# Side-chain replacements in a minibinder against a SinR-like protein

Our target was a SinR-like protein from Allomuricauda, possibly a single domain of it. Its site combined helix, strand and loop, and our binder was a helical miniprotein of 87 residues.

Target: MGSFLISYDLYVPIRNHQLLVEEIQRIGNCRQCLDSLWVVKSNETCGLIKERLTKHIDRDDKLLVVGLKPHWAVHNLSKDCTDWLSKKI

Starting binder: SEAALIWEIARYYLRIQRLVTRHVLSDDDVSEFQNLIAEAVDLINRVEAGEVEDAERELRRALRKFKRLHRRLRRKAAEAAAAASSN

The two are predicted to dock like this:
Amino acid sequence: MGSFLISYDLYVPIRNHQLLVEEIQRIGNCRQCLDSLWVVKSNETCGLIKERLTKHIDRDDKLLVVGLKPHWAVHNLSKDCTDWLSKKI
Amino acid sequence: SEAALIWEIARYYLRIQRLVTRHVLSDDDVSEFQNLIAEAVDLINRVEAGEVEDAERELRRALRKFKRLHRRLRRKAAEAAAAASSN
């Protein structure tokens, strides 16, 4: 079980963001910590996660998937996100 | 401008989407959000195709609907969090 950061930059988010969110939630236990940034637990690789998510974004949209160590710091994130990070990362 | 209004709608969409993802909201609230998304996508497509006579007026109207929904759902989410803390 690994921990991953998912970040994206969508040109017209209202068109495709909901589908992307639904797919992120299907990957595993996750939390949206910024408008376009999620942290997720998964047994998949970065490559497989990227392949699943790119099905729901436009050709010119940007997507980053990065594996995480359990070492983080936050400033002014929601308590919901910070509590989740403390328990799961 | 039309582009600025479209950008504003997207920002409010993202704010509402975070509330819907983080909180248990009623089926009616989720349905209203989905209806606003469908209406906004249709409007934006027609604006980009040059098919809307007063595009800025229609985009401002759509933006007001997103702002109103955001305000209402933010209040409901705050009320739910306060109730959980009281128990």
């Amino acid at each position: 079980m690994g921990s991953f950061l998912i970040s994206y930059d969508l040109y017209v988010p209202i068109r495709n963001h909901q589908l992307l969110v639904e797919e992120i939630q299907r990957i595993g236990n996750c939390r949206q910590c910024l408008d376009s940034l999620w942290v997720v637990k998964s047994n998949e690789t970065c490559g497989l996660i990227k392949e699943r998510l790119t099905k729901h974004i436009d050709r010119d949209d940007k997507l980053l998937v990065v594996g995480l160590k359990p070492h983080w710091a936050v400033h002014n994130l929601s308590k919901d996100c910070t509590d989740w990070l403390s328990k799961k990362i | 401008s039309e582009a600025a209004l479209i950008w504003e709608i997207a920002r409010y969409y993202l704010r509402i989407q975070r509330l819907v993802t983080r909180h248990v909201l009623s089926d009616d609230d989720v349905s209203e959000f989905q209806n606003l998304i469908a209406e906004a996508v249709d409007l934006i497509n027609r604006v980009e195709a040059g098919e809307v006579e007063d595009a800025e007026r229609e985009l401002r109207r759509a933006l007001r609907k997103f702002k109103r929904l955001h305000r209402r759902l933010r209040r409901k989410a705050a009320e739910a969090a306060a109730a959980a803390s009281s128990n």

Every structure and outcome here was a prediction, with no affinity measurement behind it. At the outset, the binder's first helix lay along the target's Pro13, Ile14 and His17 and reached Gln32 through Asp35. Its second helix faced the target's Ile14 and Arg15, and its third also met Ile14.

## Step 1: Y13R

With Y13R, the binder was predicted to bind far less readily. Its Tyr13 had rested against the target's Ile14 and His17, hydrogen-bonding to His17 and the Gln18 backbone. The arginine variant could not be placed reliably, perhaps because a flexible, charged chain substituted poorly for a flat ring.

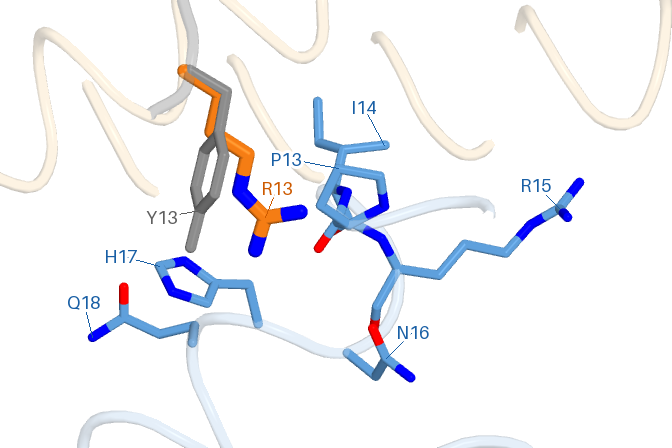
Y13R overlaid on the earlier pose near target Pro13 through Gln18, with the old side chain gray, the new one orange and target residues blue. Only one of the repeated predictions is pictured each time, with dashes for its possible hydrogen bonds; the text goes by what most predictions agree on, which may be fewer bonds.

## Step 2: A10G+N35R

Computed affinity increased following A10G+N35R, and we carried both replacements forward. The binder's Ala10 had leaned on the target's Pro13, which glycine only grazed. Binder position 35 made no lasting target contact before or after. The contacts did not explain the gain, and neither replacement could be credited alone.

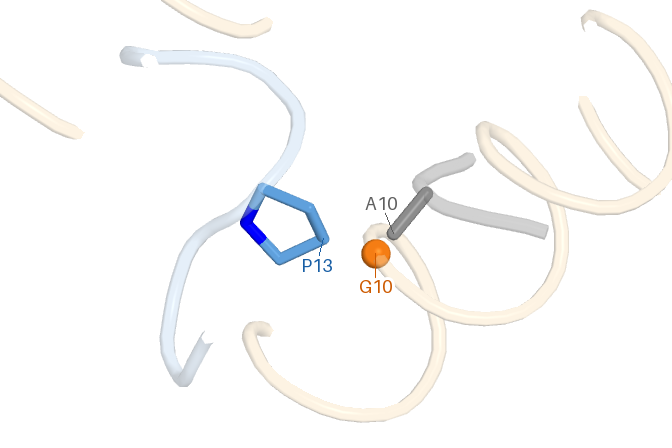
A10G beside the target's Pro13.

## Step 3: A3S+R11Y

The A3S+R11Y form was predicted to perform on a par with the best design so far, and was not kept. Binder position 3 stayed clear of the target, while Tyr11 lost arginine's faint contact with target Leu10 and Pro13. Elsewhere, the binder's Arg15 gained a salt bridge to target Asp35, without net benefit.

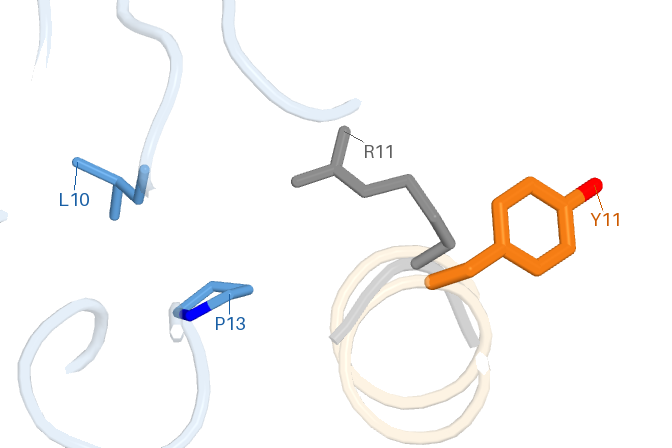
R11Y near the target's Leu10 and Pro13.

## Step 4: A40L

Swapping in A40L left a weaker predicted binder. Leucine pressed against the target's Ile14, which alanine had only brushed. Despite new contacts with target Tyr11, the binder lost hydrogen bonds to target His17 and Gln32, and its Val41 left target Arg15. The extra bulk may have shifted the fit.

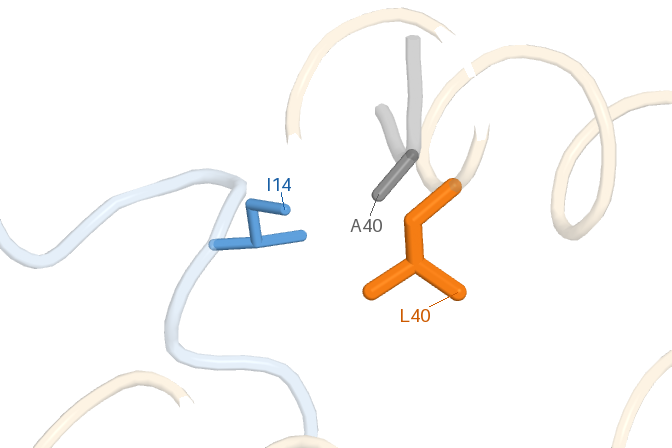
A40L beside the target's Ile14.

## Step 5: Y13H

Carrying Y13H, the binder was expected to bind far less readily. Its tyrosine had covered the target's Pro13, Ile14 and His17 and hydrogen-bonded to the last. Histidine gave no dependable arrangement, suggesting that a smaller, more polar ring was not enough.

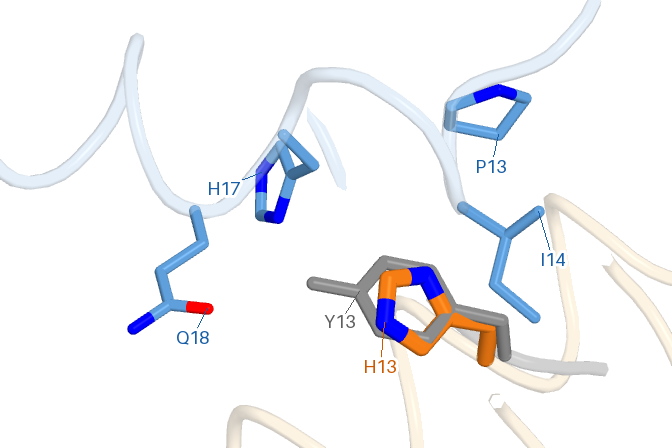
Y13H near the target's Pro13, Ile14, His17 and Gln18.

## Step 6: I6L+F66R

Predicted affinity fell sharply following I6L+F66R. The binder's Ile6 had met target Val12, and its Phe66 target Ile14, but the variant's position was uncertain. Putting a charge against hydrophobic Ile14 seemed the likelier problem, although the replacements were not separated.

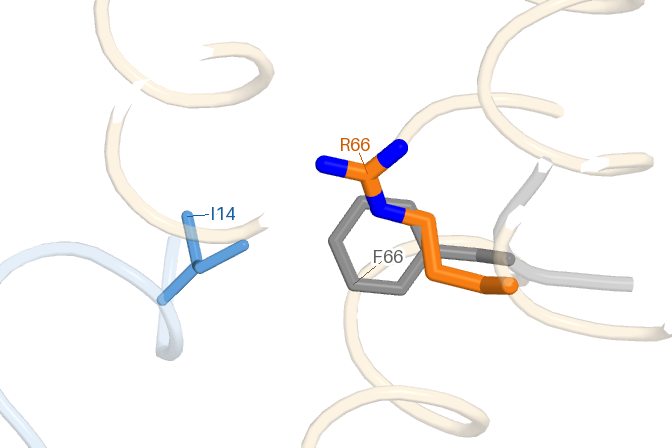
F66R beside the target's Ile14.

## Step 7: N45W+E48K

The N45W+E48K form was computed to perform far worse than the best design so far. The binder's Asn45 had hydrogen-bonded to the target's Arg15, and its Glu48 had formed a salt bridge there. No trustworthy complex emerged, plausibly because a bulky ring and a like charge now confronted that arginine.

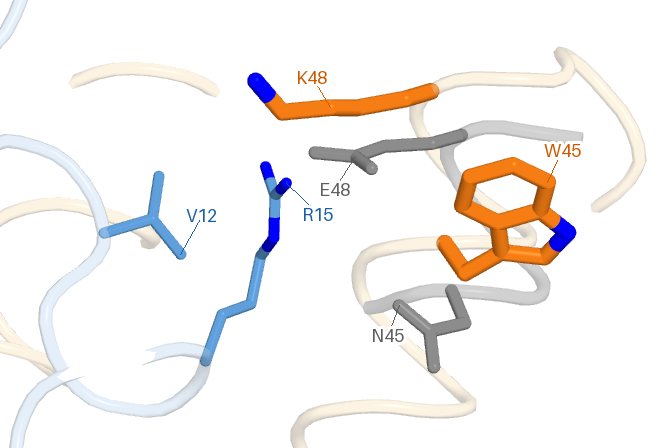
N45W+E48K near the target's Val12 and Arg15.

## Step 8: Y13H+T21Q

Introducing Y13H+T21Q left a much weaker predicted binder, with no reliable placement. The binder's Thr21 had only skimmed target Gln32. Since Y13H alone had done similar damage, we learned only that glutamine did not make up for losing tyrosine.

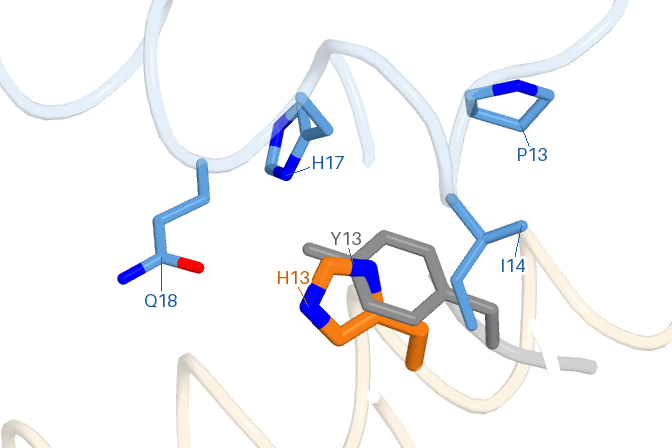
Y13H near the target's Pro13, Ile14, His17 and Gln18.

## Step 9: G10Q

With G10Q, the binder was predicted to bind about as before, so glycine stayed. Where glycine had grazed target Pro13, glutamine reached Val12, Pro13 and Ile14 and hydrogen-bonded to the Ile14 backbone. The binder's Tyr13 traded target Pro13 for a hydrogen bond to Gln18, and its Arg18 lost the bond to target Cys33. Gains and losses may have cancelled.

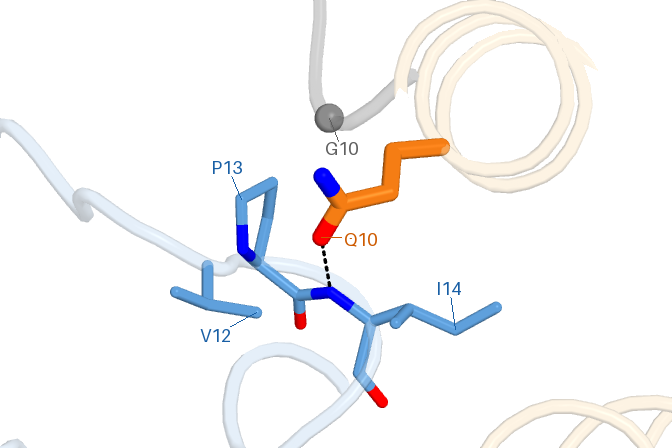
G10Q beside the target's Val12, Pro13 and Ile14.

## Step 10: I6K+Y13T

Modelled affinity dropped steeply following I6K+Y13T, and the binding arrangement became uncertain. Lysine brought charge where the binder had touched target Val12. Threonine was probably too short to span target Pro13, Ile14 and His17 as tyrosine had. Either could have contributed.

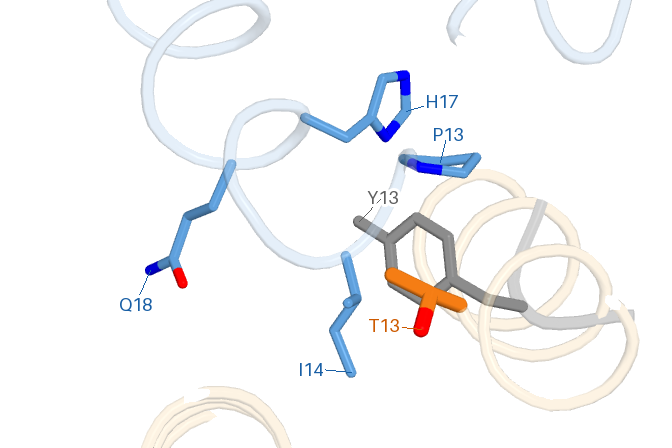
Y13T near the target's Pro13, Ile14, His17 and Gln18.

## Step 11: Y13V+E48V

The Y13V+E48V form was predicted to fare far worse than the best design so far, and could not be positioned with confidence. Valine offered neither tyrosine's ring and hydrogen bond at target His17 nor glutamate's charge for target Arg15. We could not divide the cost between them.

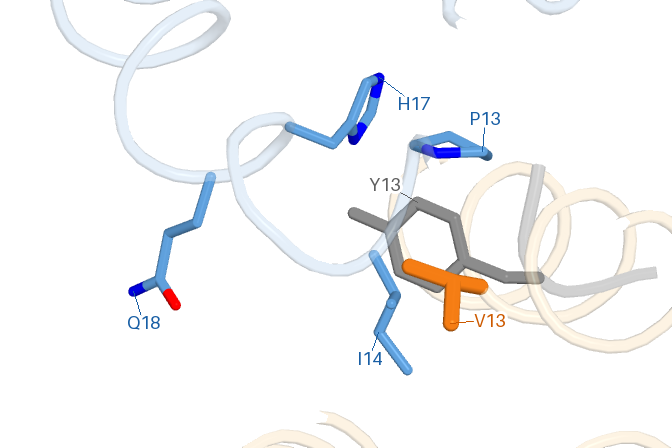
Y13V near the target's Pro13, Ile14, His17 and Gln18.

## Step 12: I44L+N45D

Swapping in I44L+N45D gave a stronger predicted binder, and both were kept. Leucine settled against the target's Ile14, which isoleucine had just brushed. Aspartate turned a hydrogen bond with target Arg15 into a salt bridge. Both changes suited their partners and may have outweighed the contacts lost by binder Val41 and Phe66, though neither was tested alone.

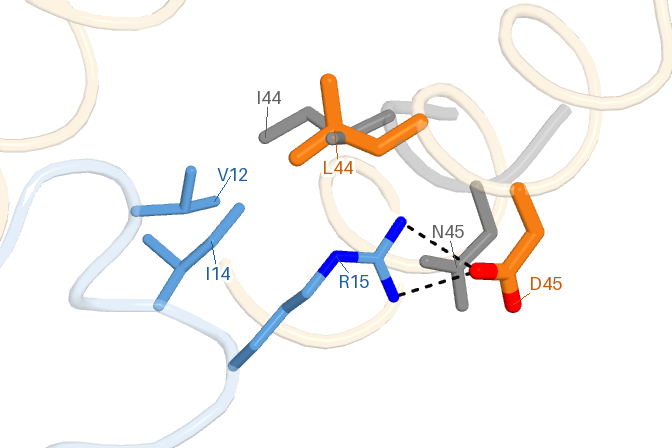
I44L+N45D near the target's Val12, Ile14 and Arg15.

## Step 13: L14H+Q17T

Bearing L14H+Q17T, the binder was expected to bind less readily. Histidine retained leucine's contacts with target Pro13 and His17 and added Asp35. Threonine, presumably too short, lost glutamine's contact with target His17 and hydrogen bond to Gln32. The binder's Arg18 also slipped off target Gln32 and Leu34.

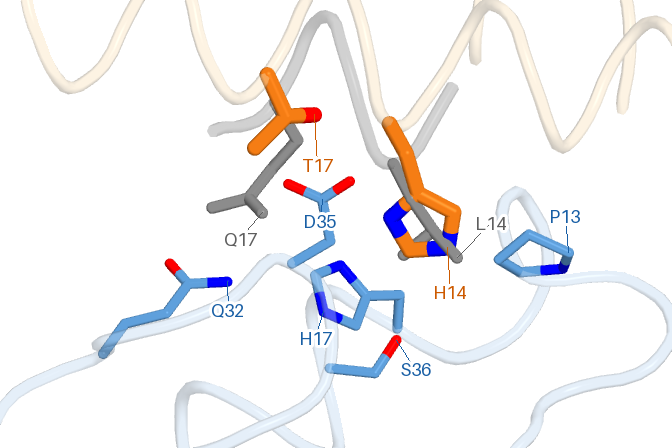
L14H+Q17T near the target's Pro13, His17, Gln32, Asp35 and Ser36.

## Step 14: Q17E

Predicted affinity rose following Q17E, and this became the best design so far. Glutamine had rested on the target's His17 and hydrogen-bonded to Gln32. Glutamate instead hydrogen-bonded to His17, as the binder's Tyr13 let go of that residue. A carboxylate is a strong acceptor, and may have been the better partner for histidine.

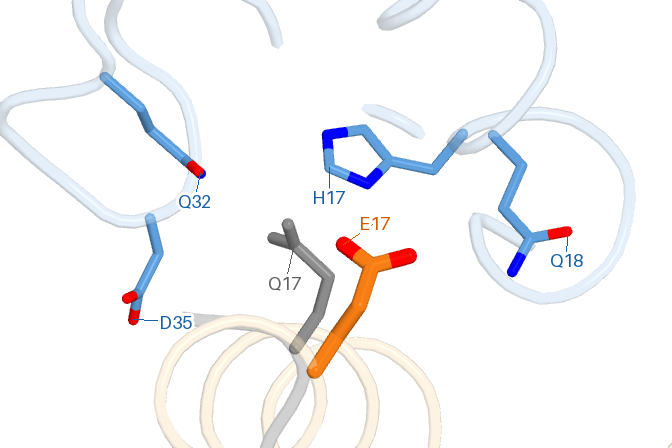
Q17E near the target's His17, Gln18, Gln32 and Asp35.

## Step 15: I9R+D45T

The I9R+D45T form was computed to perform far worse than the best design so far. Arginine only grazed the target's Ile14, from a position previously out of contact. Threonine reduced the salt bridge with target Arg15 to a glancing touch. Losing that charge pair was a plausible cause, but the added arginine could also have mattered.

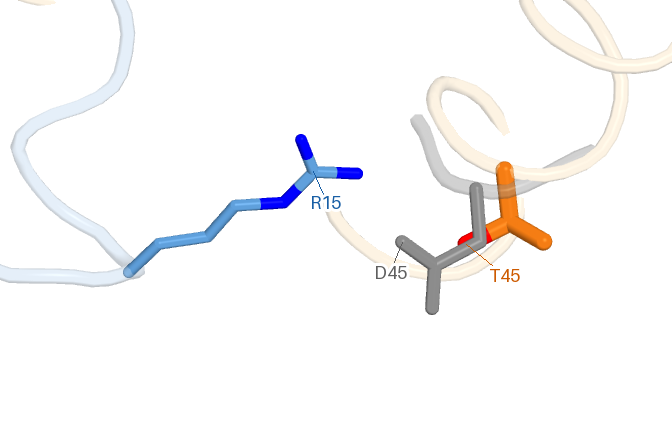
D45T beside the target's Arg15.

## Step 16: Y13K+A40T

Introducing Y13K+A40T left a far weaker predicted binder with no credible placement. Lysine removed the ring lying against target Pro13 and Ile14, while threonine enlarged a residue that had skimmed Ile14. Although the replacements were not separated, the result matched every earlier loss of the binder's Tyr13.

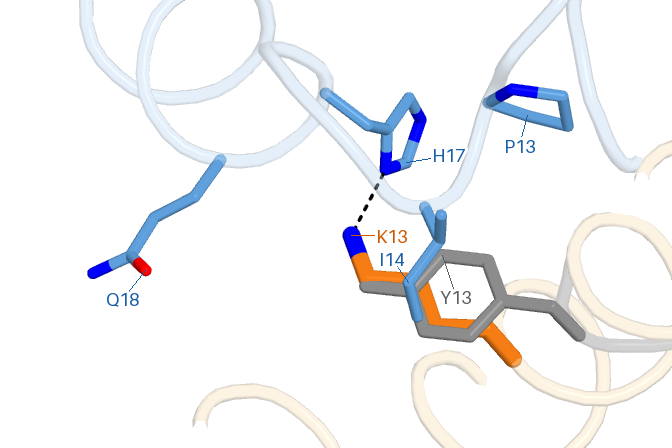
Y13K near the target's Pro13, Ile14, His17 and Gln18.

## Step 17: L14F

With L14F, the binder was predicted to bind less readily. Phenylalanine kept the contacts with target Pro13 and His17 and reached Asp35. Despite some gains nearby, the binder's Trp7 left target Asp9 and Tyr11, and its Arg11 lost a hydrogen bond to the target's Leu10 backbone. The ring may have displaced the helix.

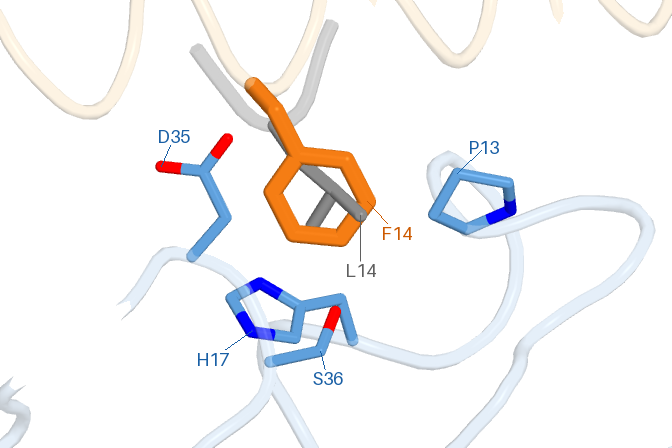
L14F near the target's Pro13, His17, Asp35 and Ser36.

## Step 18: I6V+R22A

Computed affinity was roughly maintained following I6V+R22A, and neither replacement was kept. Valine preserved isoleucine's contact with target Tyr11, while alanine gave up only a faint touch on target Ser78. Both trims appeared to be tolerated.

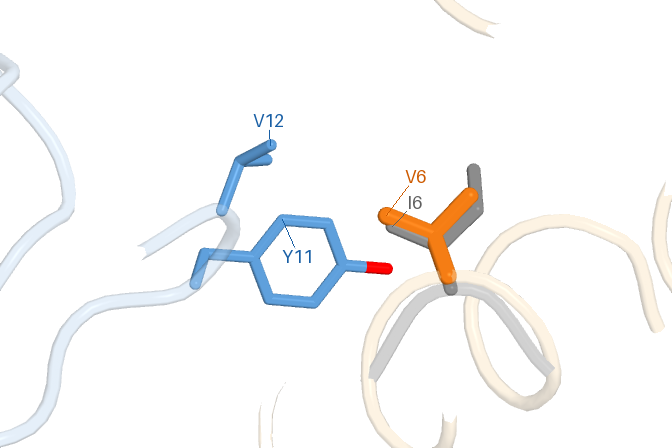
I6V near the target's Tyr11 and Val12.

## What this target asked of a binder

The overall best design combined A10G+N35R, I44L+N45D and Q17E. It was predicted to bind far better than the start, with a confidently modelled interface.

Final binder: SEAALIWEIGRYYLRIERLVTRHVLSDDDVSEFQRLIAEAVDLLDRVEAGEVEDAERELRRALRKFKRLHRRLRRKAAEAAAAASSN

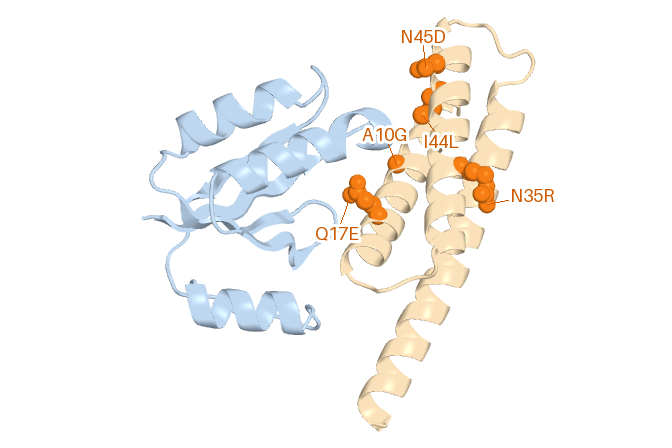
The final complex, with the target pale blue, the binder pale orange and side chains differing from the start as orange spheres.

The predictions favored hydrophobic cover for the target's Pro13 and Ile14, supplied by the binder's Tyr13, Leu14, Ile37, Val41 and Phe66. Around it they favored complementary polar partners: binder Asp45 and Glu48 for target Arg15, and binder Glu17 for target His17. The binder's Arg18, never varied, paired with target Asp35 and the Cys33 backbone, while its Trp7 and Arg11 met the target's Asp9 to Tyr11 stretch.

The predictions argued most consistently against replacing the binder's Tyr13. They also disfavored extra bulk at binder positions 14 and 40 and, on evidence from paired replacements, a charge at 66 or loss of the acids at 45 and 48. Position 10 accepted glycine or glutamine, where extra contacts brought no predicted advantage.